Designing a minibinder against the strand edge and lysine-bearing helix of an archaeal adenylyltransferase

The target is phosphopantetheine adenylyltransferase from Candidatus Lokiarchaeota, possibly a single domain of it, an enzyme that works in the making of coenzyme A. Everything said here about structure, contacts and binding comes from computer prediction, and none of it has been measured.

Target sequence: MADFPRNEFIYDLIGLGGTFDQFHLGHAELIKTAFRFGKHVAIGLTTEKLLDNKIMKEKIHSYTQREQNLKKYIQDEIGVSKQNYTIIPLNDPFGPAITDENLQAHVSSMETYKIAIKINEIRIKKGLPPLVLIVIPIILNQSGNKYSSSEIRKNS

The site poses a mixed chemical problem. Target residues V132, L133, I134 and V135 form a strand that offers both backbone hydrogen-bonding groups and greasy side chains. Beside it runs a helix with Y113, K114, I117, E121, I124 and K125, where oily residues alternate with charged ones. M110, P137 and I138 add a nonpolar patch, and R36 and F37 another. A binder has to cover the grease without burying charge badly.

The starting design is a 64-residue minibinder. Its second strand lies along the target strand, with backbone H-bonds from L55 to V135 and from M57 to L133. Its first helix crosses M110, Y113, I117 and P137, and a loop holding A42, V43 and V45 reaches R36, F37 and E8.

Starting design: MKLTREEKIEELEKIAEEILEEAKEILKKENVKKVEVQMVPAVGVSPDDVEKLVLEMKIELKKK

Here is the predicted structure of the unmutated complex.
Amino acid sequence: MADFPRNEFIYDLIGLGGTFDQFHLGHAELIKTAFRFGKHVAIGLTTEKLLDNKIMKEKIHSYTQREQNLKKYIQDEIGVSKQNYTIIPLNDPFGPAITDENLQAHVSSMETYKIAIKINEIRIKKGLPPLVLIVIPIILNQSGNKYSSSEIRKNS
Amino acid sequence: MKLTREEKIEELEKIAEEILEEAKEILKKENVKKVEVQMVPAVGVSPDDVEKLVLEMKIELKKK
């Protein structure tokens, strides 16, 4: 894809996390934003262990299904090769974001940015460099209305 | 219901205020020297696409 020139990035390693169930434009915007800023993107993907707290968790696809859909989107729709991202299972909301000293930035939405702030509190206590927090303020559907992951599961 | 450009800008302003309140709380911590908050486009994104602007927060710690 010509829209993502791989020689123009600010960060060597950038992270994001999520459930990525029933993939939609909001998920796409998070991922595209990460690839616009970072050479390599580490994507934390929630496991069933972490999902016990999600609304309507029984409707959420398996980790394997969500992982395959995510890989397909990144490689087929964005056109980013396997070498430029890693998918990491998350059994907790922080994952390697509180241990990886090479992580430089984190992409979140208004639904998730407070987790990123907490990650930075933990990193600072551990003597790790704080992450640059990149927050996407507006995510819209094709009709021009705001997205919510809970609303999408509810209506699908 | 499609947001107009004006409604998108109003939403951005509200969200920026929320993020600035978070930055103010972070700045109160004894080991924090500076918090920078910017509203920026990513590489290859026009700043006229207001729904694609992001808020970038950078934290600088005091040297020990």

The first design carries A42M + V54W, one swap in the loop and one in the second strand. Computed binding goes down by a large margin, so the start remains the parent. A42 packs against R36 and F37 of the target, whereas M42 only grazes R36. W54 keeps V54's contacts with F37, I134 and I136. The whole pose shifts, K29 loses its salt bridge with E121, and E22 ends up near that same acid. A likely reason is that the larger side chains do not fit the existing packing, though the pair cannot be separated.

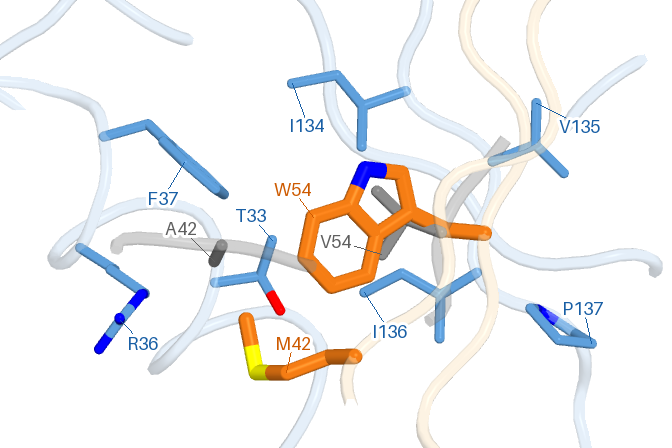
Close-up of V54W and A42M, with the old side chains in gray, the new ones in orange and target residues including F37, I134 and I136 in blue. Here and below, any dashes link polar atoms that lie close in one sampled model; the description keeps to bonds found in a majority of the models.

Next comes L3K + L12A, at the N-terminal loop and in the first helix. The pair is predicted to be strongly harmful, and the parent stays. L3 makes a backbone-to-backbone H-bond with G144 and L12 packs on P137 and I138; neither K3 nor A12 keeps a steady contact. The pose moves as well, and A42 comes away from R36 and F37. Alanine is probably too small to cover the greasy patch that leucine reaches.

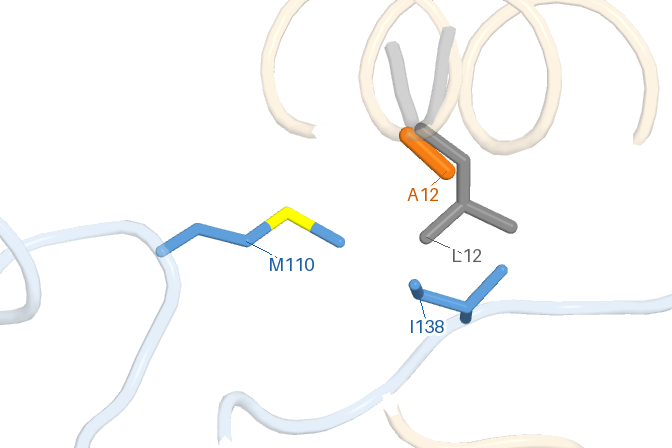
Close-up of L12A near target residues M110 and I138, with the old binder laid onto the new pose.

K2N + E22Y alters the N-terminal loop and the middle of the helix. Predicted binding is much reduced, leaving the parent in place. K2 has only marginal contact with the target around S143 to N145, and N2 has none that lasts. E22 packs on Y113 and I117; Y22 keeps I117, gives up Y113 and moves against E121. E18 and I19 both lose M110, and the K29 salt bridge with E121 goes too. The bulky aromatic ring may be disturbing its neighbors.

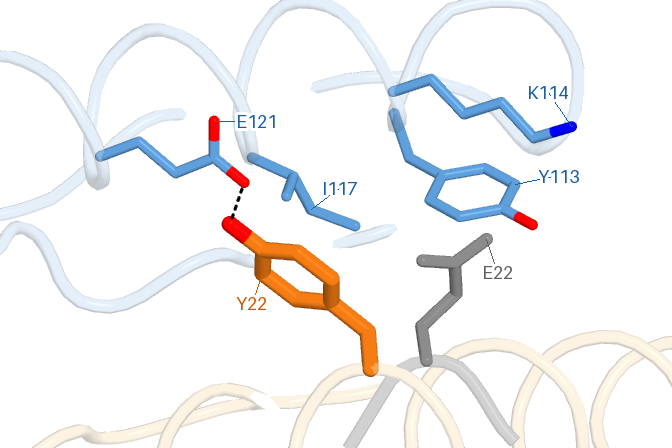
Close-up of E22Y beside target residues Y113, K114, I117 and E121.

The following design, L3H + L12I, returns to two positions already seen. It is expected to hurt, and the parent is kept. H3 has no steady contact where L3 had its backbone H-bond with G144. I12 still packs on P137 but no longer on I138, while I59 picks up N120. Isoleucine is as greasy as leucine, so its different shape may be what costs the I138 contact; how much each swap matters is not resolved.

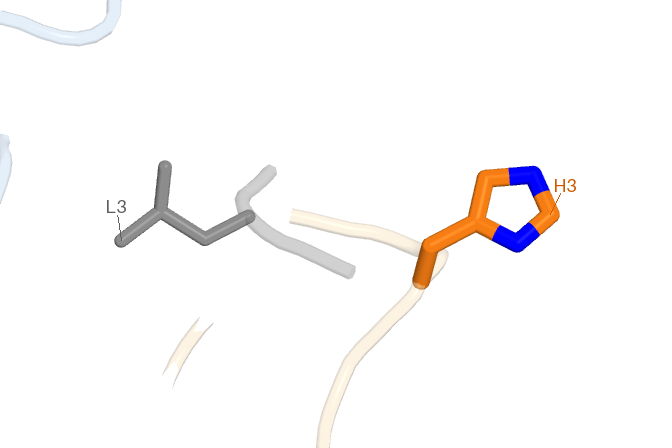
Close-up of L3H, with the old binder laid onto the new pose and no target residue close enough to be drawn.

L55A + K58E changes two residues of the strand that pairs with the target. The predicted loss is large, and the design is set aside. L55 has a backbone H-bond with V135, and K58 packs on V132. With both swaps in place the prediction no longer settles on a reliable placement, so there are no new contacts to read. Trading a large greasy side chain for a small one, and a positive charge for a negative one, may each weaken the strand's hold.

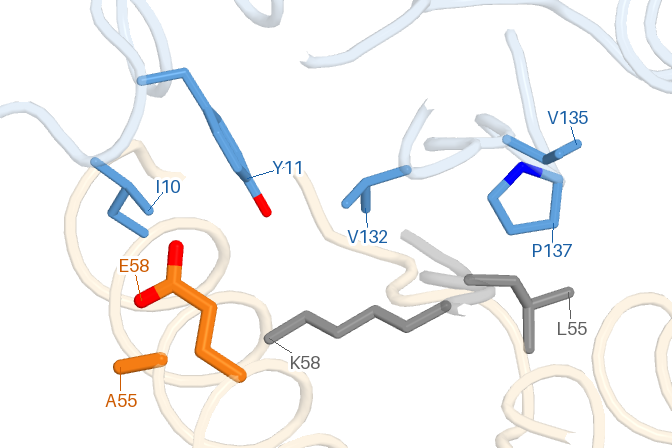
Close-up of K58E and L55A, with the variant laid onto the parent's pose near target residues V132, V135 and P137.

E22Y + K29H pairs a helix swap seen before with one in the loop that follows the helix. Computed binding falls steeply, and the parent is unchanged. Y22 packs on I117 and E121 and gains an H-bond to the backbone of I117, but loses Y113. K29 has a salt bridge with E121; H29 packs on I124 instead. I15 leaves P137, I19 leaves M110 and V45 leaves R36 as the pose shifts. Histidine usually carries less positive charge than lysine, which may be why the pairing with E121 is lost.

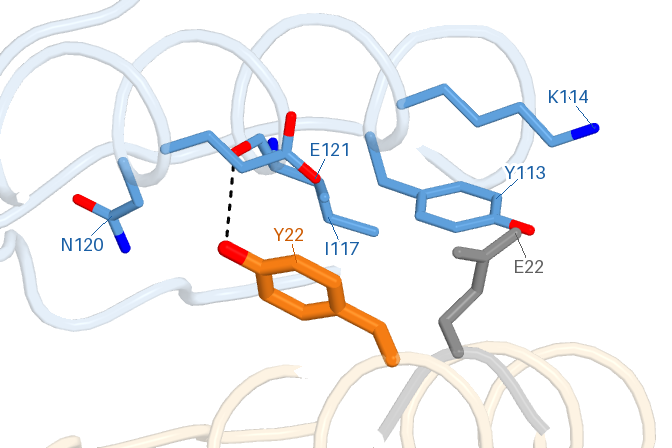
Close-up of E22Y beside target residues Y113, I117, N120 and E121.

L3R + E18W puts a long basic residue in the N-terminal loop and a large aromatic one in the helix. The pair is predicted to be badly harmful, so the parent stands. E18 packs on M110 and has an H-bond to Y113, alongside L3's backbone H-bond with G144. The model finds no dependable pose for the new version, so the fate of those contacts is unknown. The bulk of tryptophan may be hard to fit there, but nothing isolates it from L3R.

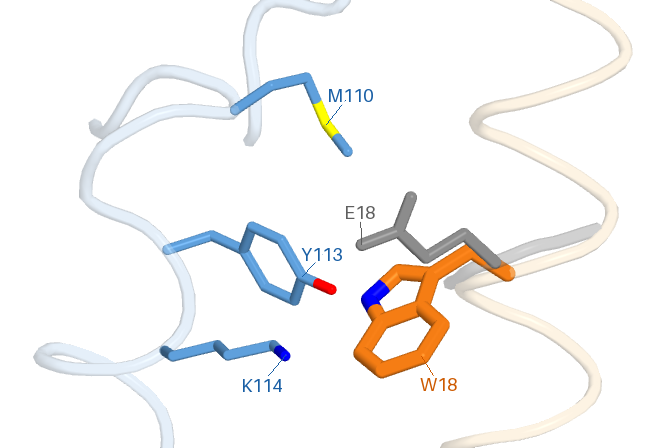
Close-up of E18W, with the variant laid onto the parent's pose near target residues M110, Y113 and K114.

In the next design, E22D + E30Y, the helix acid becomes shorter and the acid in the loop after the helix becomes an aromatic. Predicted binding is improved, and this design becomes the parent. D22 keeps Y113 and adds an H-bond to it, while giving up I117. E30 has no steady contact, but Y30 packs on E121, I124 and K125 and has an H-bond to E121. I26 and L27 also gain contacts on the target helix, although E18 loses M110 and Y113. Removing an acid that faces E121 is a plausible part of the gain, shared in unknown proportion with D22.

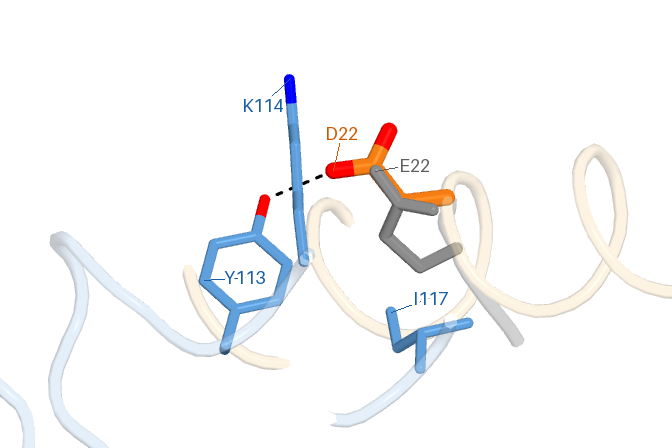
Close-up of E22D beside target residues Y113, K114 and I117.

E51I + L61E works at the loop before the second strand and at that strand's far end. A large predicted loss follows, and the parent is retained. E51 packs on L140, and I51 on I139. L61 packs on I124 and P130, of which E61 keeps only P130. K52 gains a salt bridge with E29 of the target, yet A42 loses both R36 and F37. An acid is a poor match for the greasy I124, which may explain part of the drop.

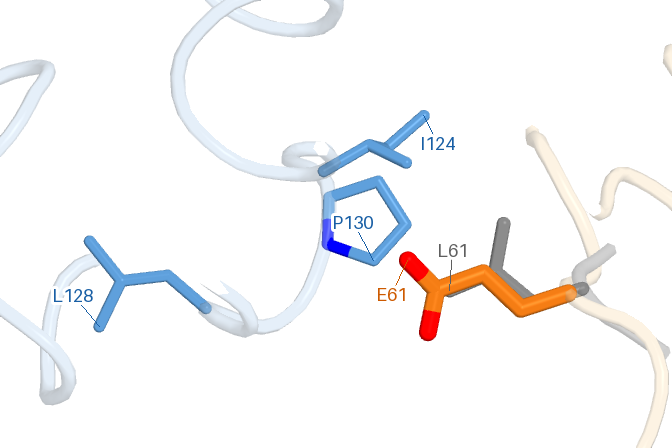
Close-up of L61E near target residues I124, L128 and P130.

D22K + L55F reverses a charge on the helix and puts an aromatic in the strand. Computed binding goes down, and the parent holds. K22 packs on Y113, K114 and I117, but it loses the H-bond to Y113 and sits close to K114. Two positive charges together should repel, a reasonable suspect here. F55 keeps its backbone H-bond with V135 and its packing on P137, and adds packing on V135. Elsewhere A42 and V45 lose their contacts with R36 and F37.

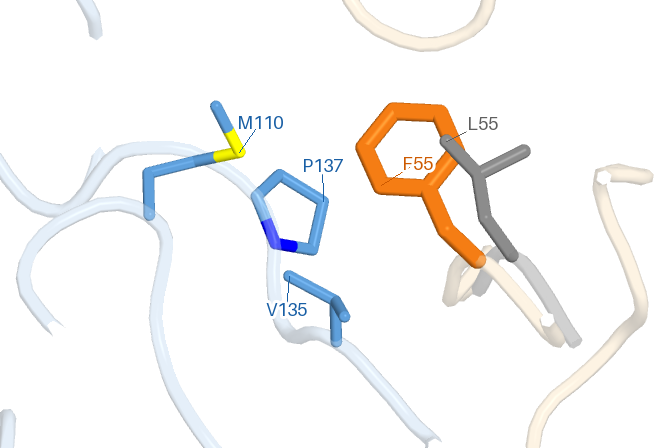
Close-up of L55F near target residues M110, V135 and P137.

V43P + K58R is a loop swap joined to a strand swap that keeps the positive charge. It is predicted to be helpful, and the result is the new parent. V43 packs on E8, I10 and R36; P43 packs on I10, R36 and F37. R58 stays on V132 just as K58 does, and I15 regains P137. Proline's rigidity may suit this loop, but the two swaps arrive together and either could matter.

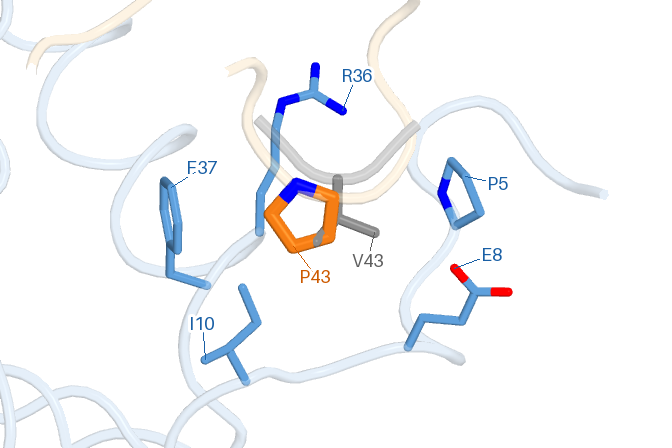
Close-up of V43P among target residues E8, I10, R36 and F37.

A23H + E51K places a larger, polar side chain in the helix and flips the charge in the loop. Predicted binding is sharply reduced, and the parent remains. H23 still packs on I117, as A23 does, and E51 has only a faint contact with I138 and L140 to lose. The visible damage lies nearby: I15 loses P137, and L27 loses I117 and E121. Histidine's extra size may push the helix away, though the contacts do not fully account for so large a drop.

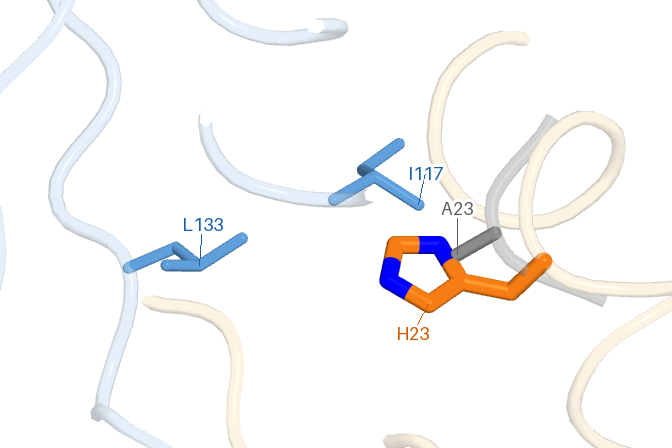
Close-up of A23H near target residues I117 and L133.

L12F + D22W sets two aromatic residues on the helix. This combination is expected to hurt, and it is not carried forward. F12 keeps P137 but loses I138. W22 packs on Y113, K114 and I117, giving up the H-bond D22 has to Y113. M57 gains I117 while L27 loses it. More surface is touched at position 22 without any predicted benefit, and excess bulk is a possible reason.

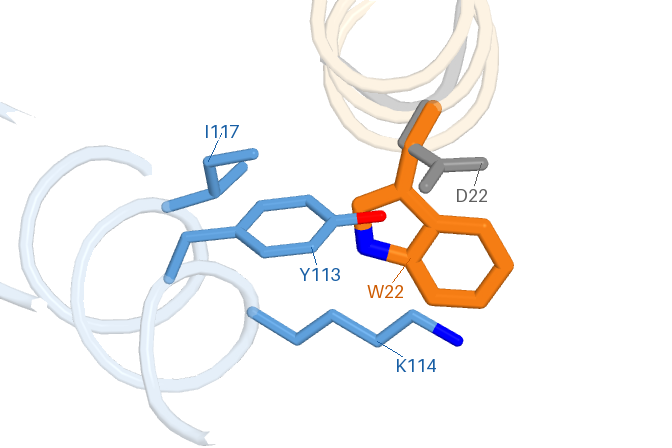
Close-up of D22W beside target residues Y113, K114 and I117.

L27R + L61F changes the end of the helix and the end of the strand. The outcome is a predicted loss, so the parent stays. L27 packs on I117 and E121, while R27 has no steady contact. F61 keeps both I124 and P130. K29 regains a salt bridge with E121, but A23 loses I117 and Y30 loses its H-bond to E121. The contacts point toward the loss of a greasy residue at 27 as the likelier problem, without proving it.

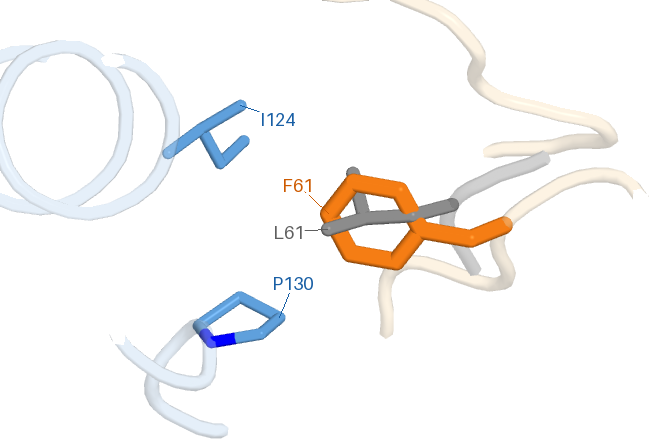
Close-up of L61F near target residues I124 and P130.

I15Q + Y30Q introduces glutamine at a helix position and at the loop position after the helix. Computed binding goes up, and this version takes over as the parent. Q15 still packs on M110 and P137, now also touches I138, and its side chain has an H-bond to the backbone of I138. Q30 loses Y30's H-bond to E121 but keeps its packing on E121, I124 and K125. Glutamine can both pack and hydrogen-bond, which may be why it suits the edge of the patch at 15.

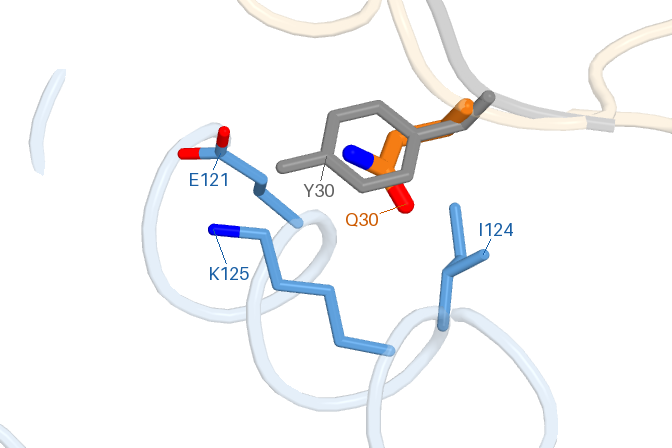
Close-up of Y30Q beside target residues E121, I124 and K125.

I19V + M57I exchanges greasy residues for other greasy residues, one in the helix and one in the strand. Predicted binding is essentially unchanged, and the parent is kept. V19 holds M110 and Y113 but no longer reaches V135. I57 keeps the backbone H-bond and packing with L133, trading I117 for V135. With polarity the same and the contacts roughly balanced, a flat result is unsurprising.

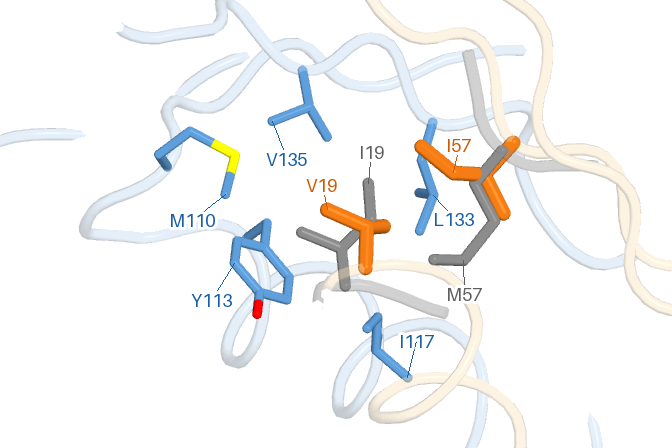
Close-up of M57I and I19V near target residues M110, Y113, I117, L133 and V135.

D22L + K52N replaces the helix acid with a greasy residue and a loop lysine with a neutral one. The pair is predicted to be harmless but no better, so the parent stands. D22 has an H-bond to Y113 and a salt bridge with K114; L22 gives these up and packs on Y113, K114 and I117. Neither K52 nor N52 has a steady contact. Greasy packing may roughly repay the lost polar contacts.

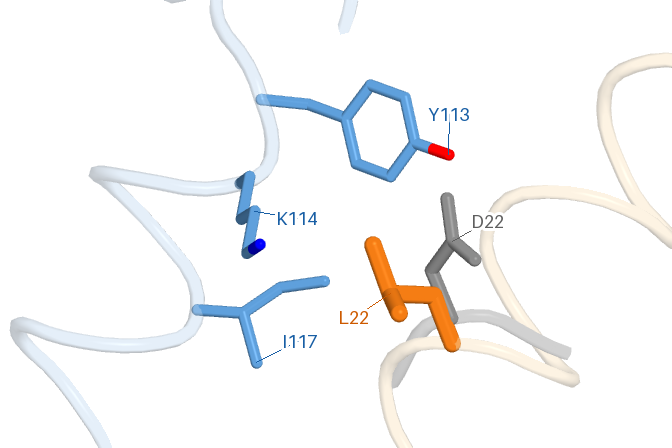
Close-up of D22L beside target residues Y113, K114 and I117.

K2I + I59M touches the N-terminal loop and the outer part of the strand. Computed binding stays about level, and the parent is not replaced. I2 grazes Q142 and S143 where K2 grazes Q142 alone. M59 packs on N120 and P130 exactly as I59 does, and Q30 loses I124. One greasy side chain standing in for another at 59 probably changes little.

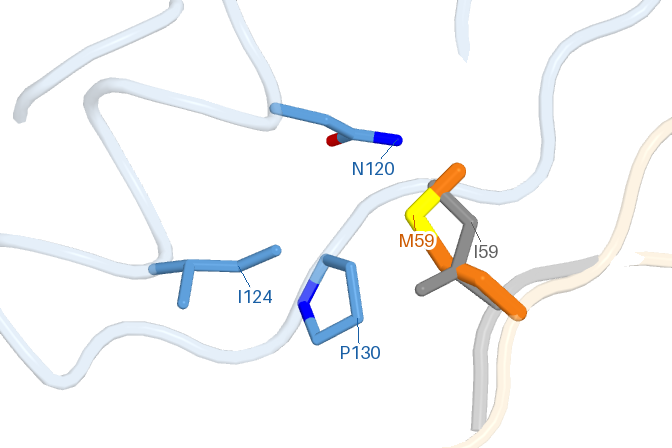
Close-up of I59M near target residues N120, I124 and P130.

I26M + E56I alters the late part of the helix and the middle of the strand. No clear predicted gain or loss results, and the parent is left as it is. M26 packs on K114 and I117, as I26 does. E56 packs on V132 and I134, while I56 packs on F37 instead, and M57 loses I117. The exchange of contacts looks close to even.

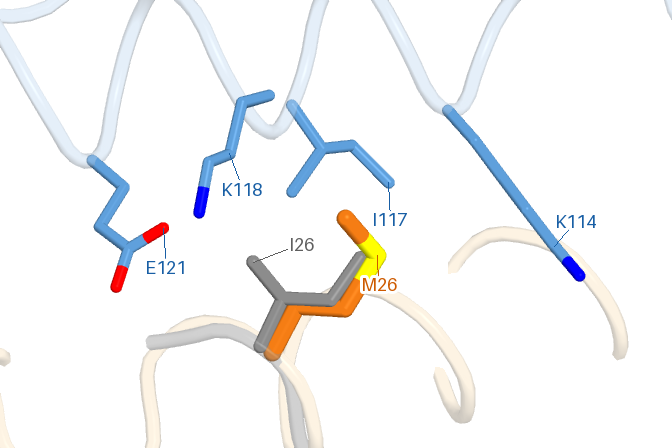
Close-up of I26M beside target residues K114, I117, K118 and E121.

The best design overall is therefore the one carrying I15Q, E22D, E30Q, V43P and K58R relative to the start. Its computed binding is far better than the starting design's, and its modelled interface is a confident one.

Final design: MKLTREEKIEELEKQAEEILEDAKEILKKQNVKKVEVQMVPAPGVSPDDVEKLVLEMRIELKKK

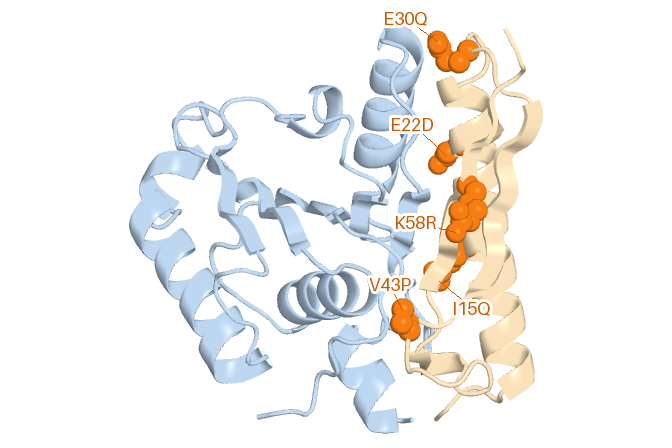
The whole final complex, with the target in pale blue, the binder in pale orange and the side chains that differ from the start as orange spheres.

What do the predictions favor at this site? First, a binder strand that pairs with the target strand. L55 and M57 hold backbone H-bonds with V135 and L133, and position 55 should stay leucine, since both designs that change it do worse, each alongside another swap. Position 57 appears to accept isoleucine. At 59 and 61 the strand needs greasy side chains over P130 and its neighbors N120 and I124; methionine is tolerated at 59, while the acid at 61 appears only in a much weaker design. At 58 a positive residue over V132 is the safer choice.

On the helix, L12 is worth keeping over P137, because alanine, isoleucine and phenylalanine all appear in designs that lose predicted binding. Glutamine at 15 adds a polar contact to I138 while still covering M110 and P137. Positions 19 and 26 call for medium-sized greasy residues, A23 is best left small, and L27 is best left greasy over I117. Position 22 favors a short acid near Y113 and K114, with leucine an apparent equal; tyrosine, tryptophan and lysine there all come with losses. After the helix, position 30 benefits from a side chain that packs on E121, I124 and K125 without bringing another negative charge to E121.

In the loop facing R36 and F37, a small A42 and a proline at 43 are the favored pair. The things to avoid are added bulk where the fit is already close, a positive charge beside K114, and an acid set against the greasy end of the strand. Since every design here joins two swaps, testing them one at a time is the natural way to firm up these lessons.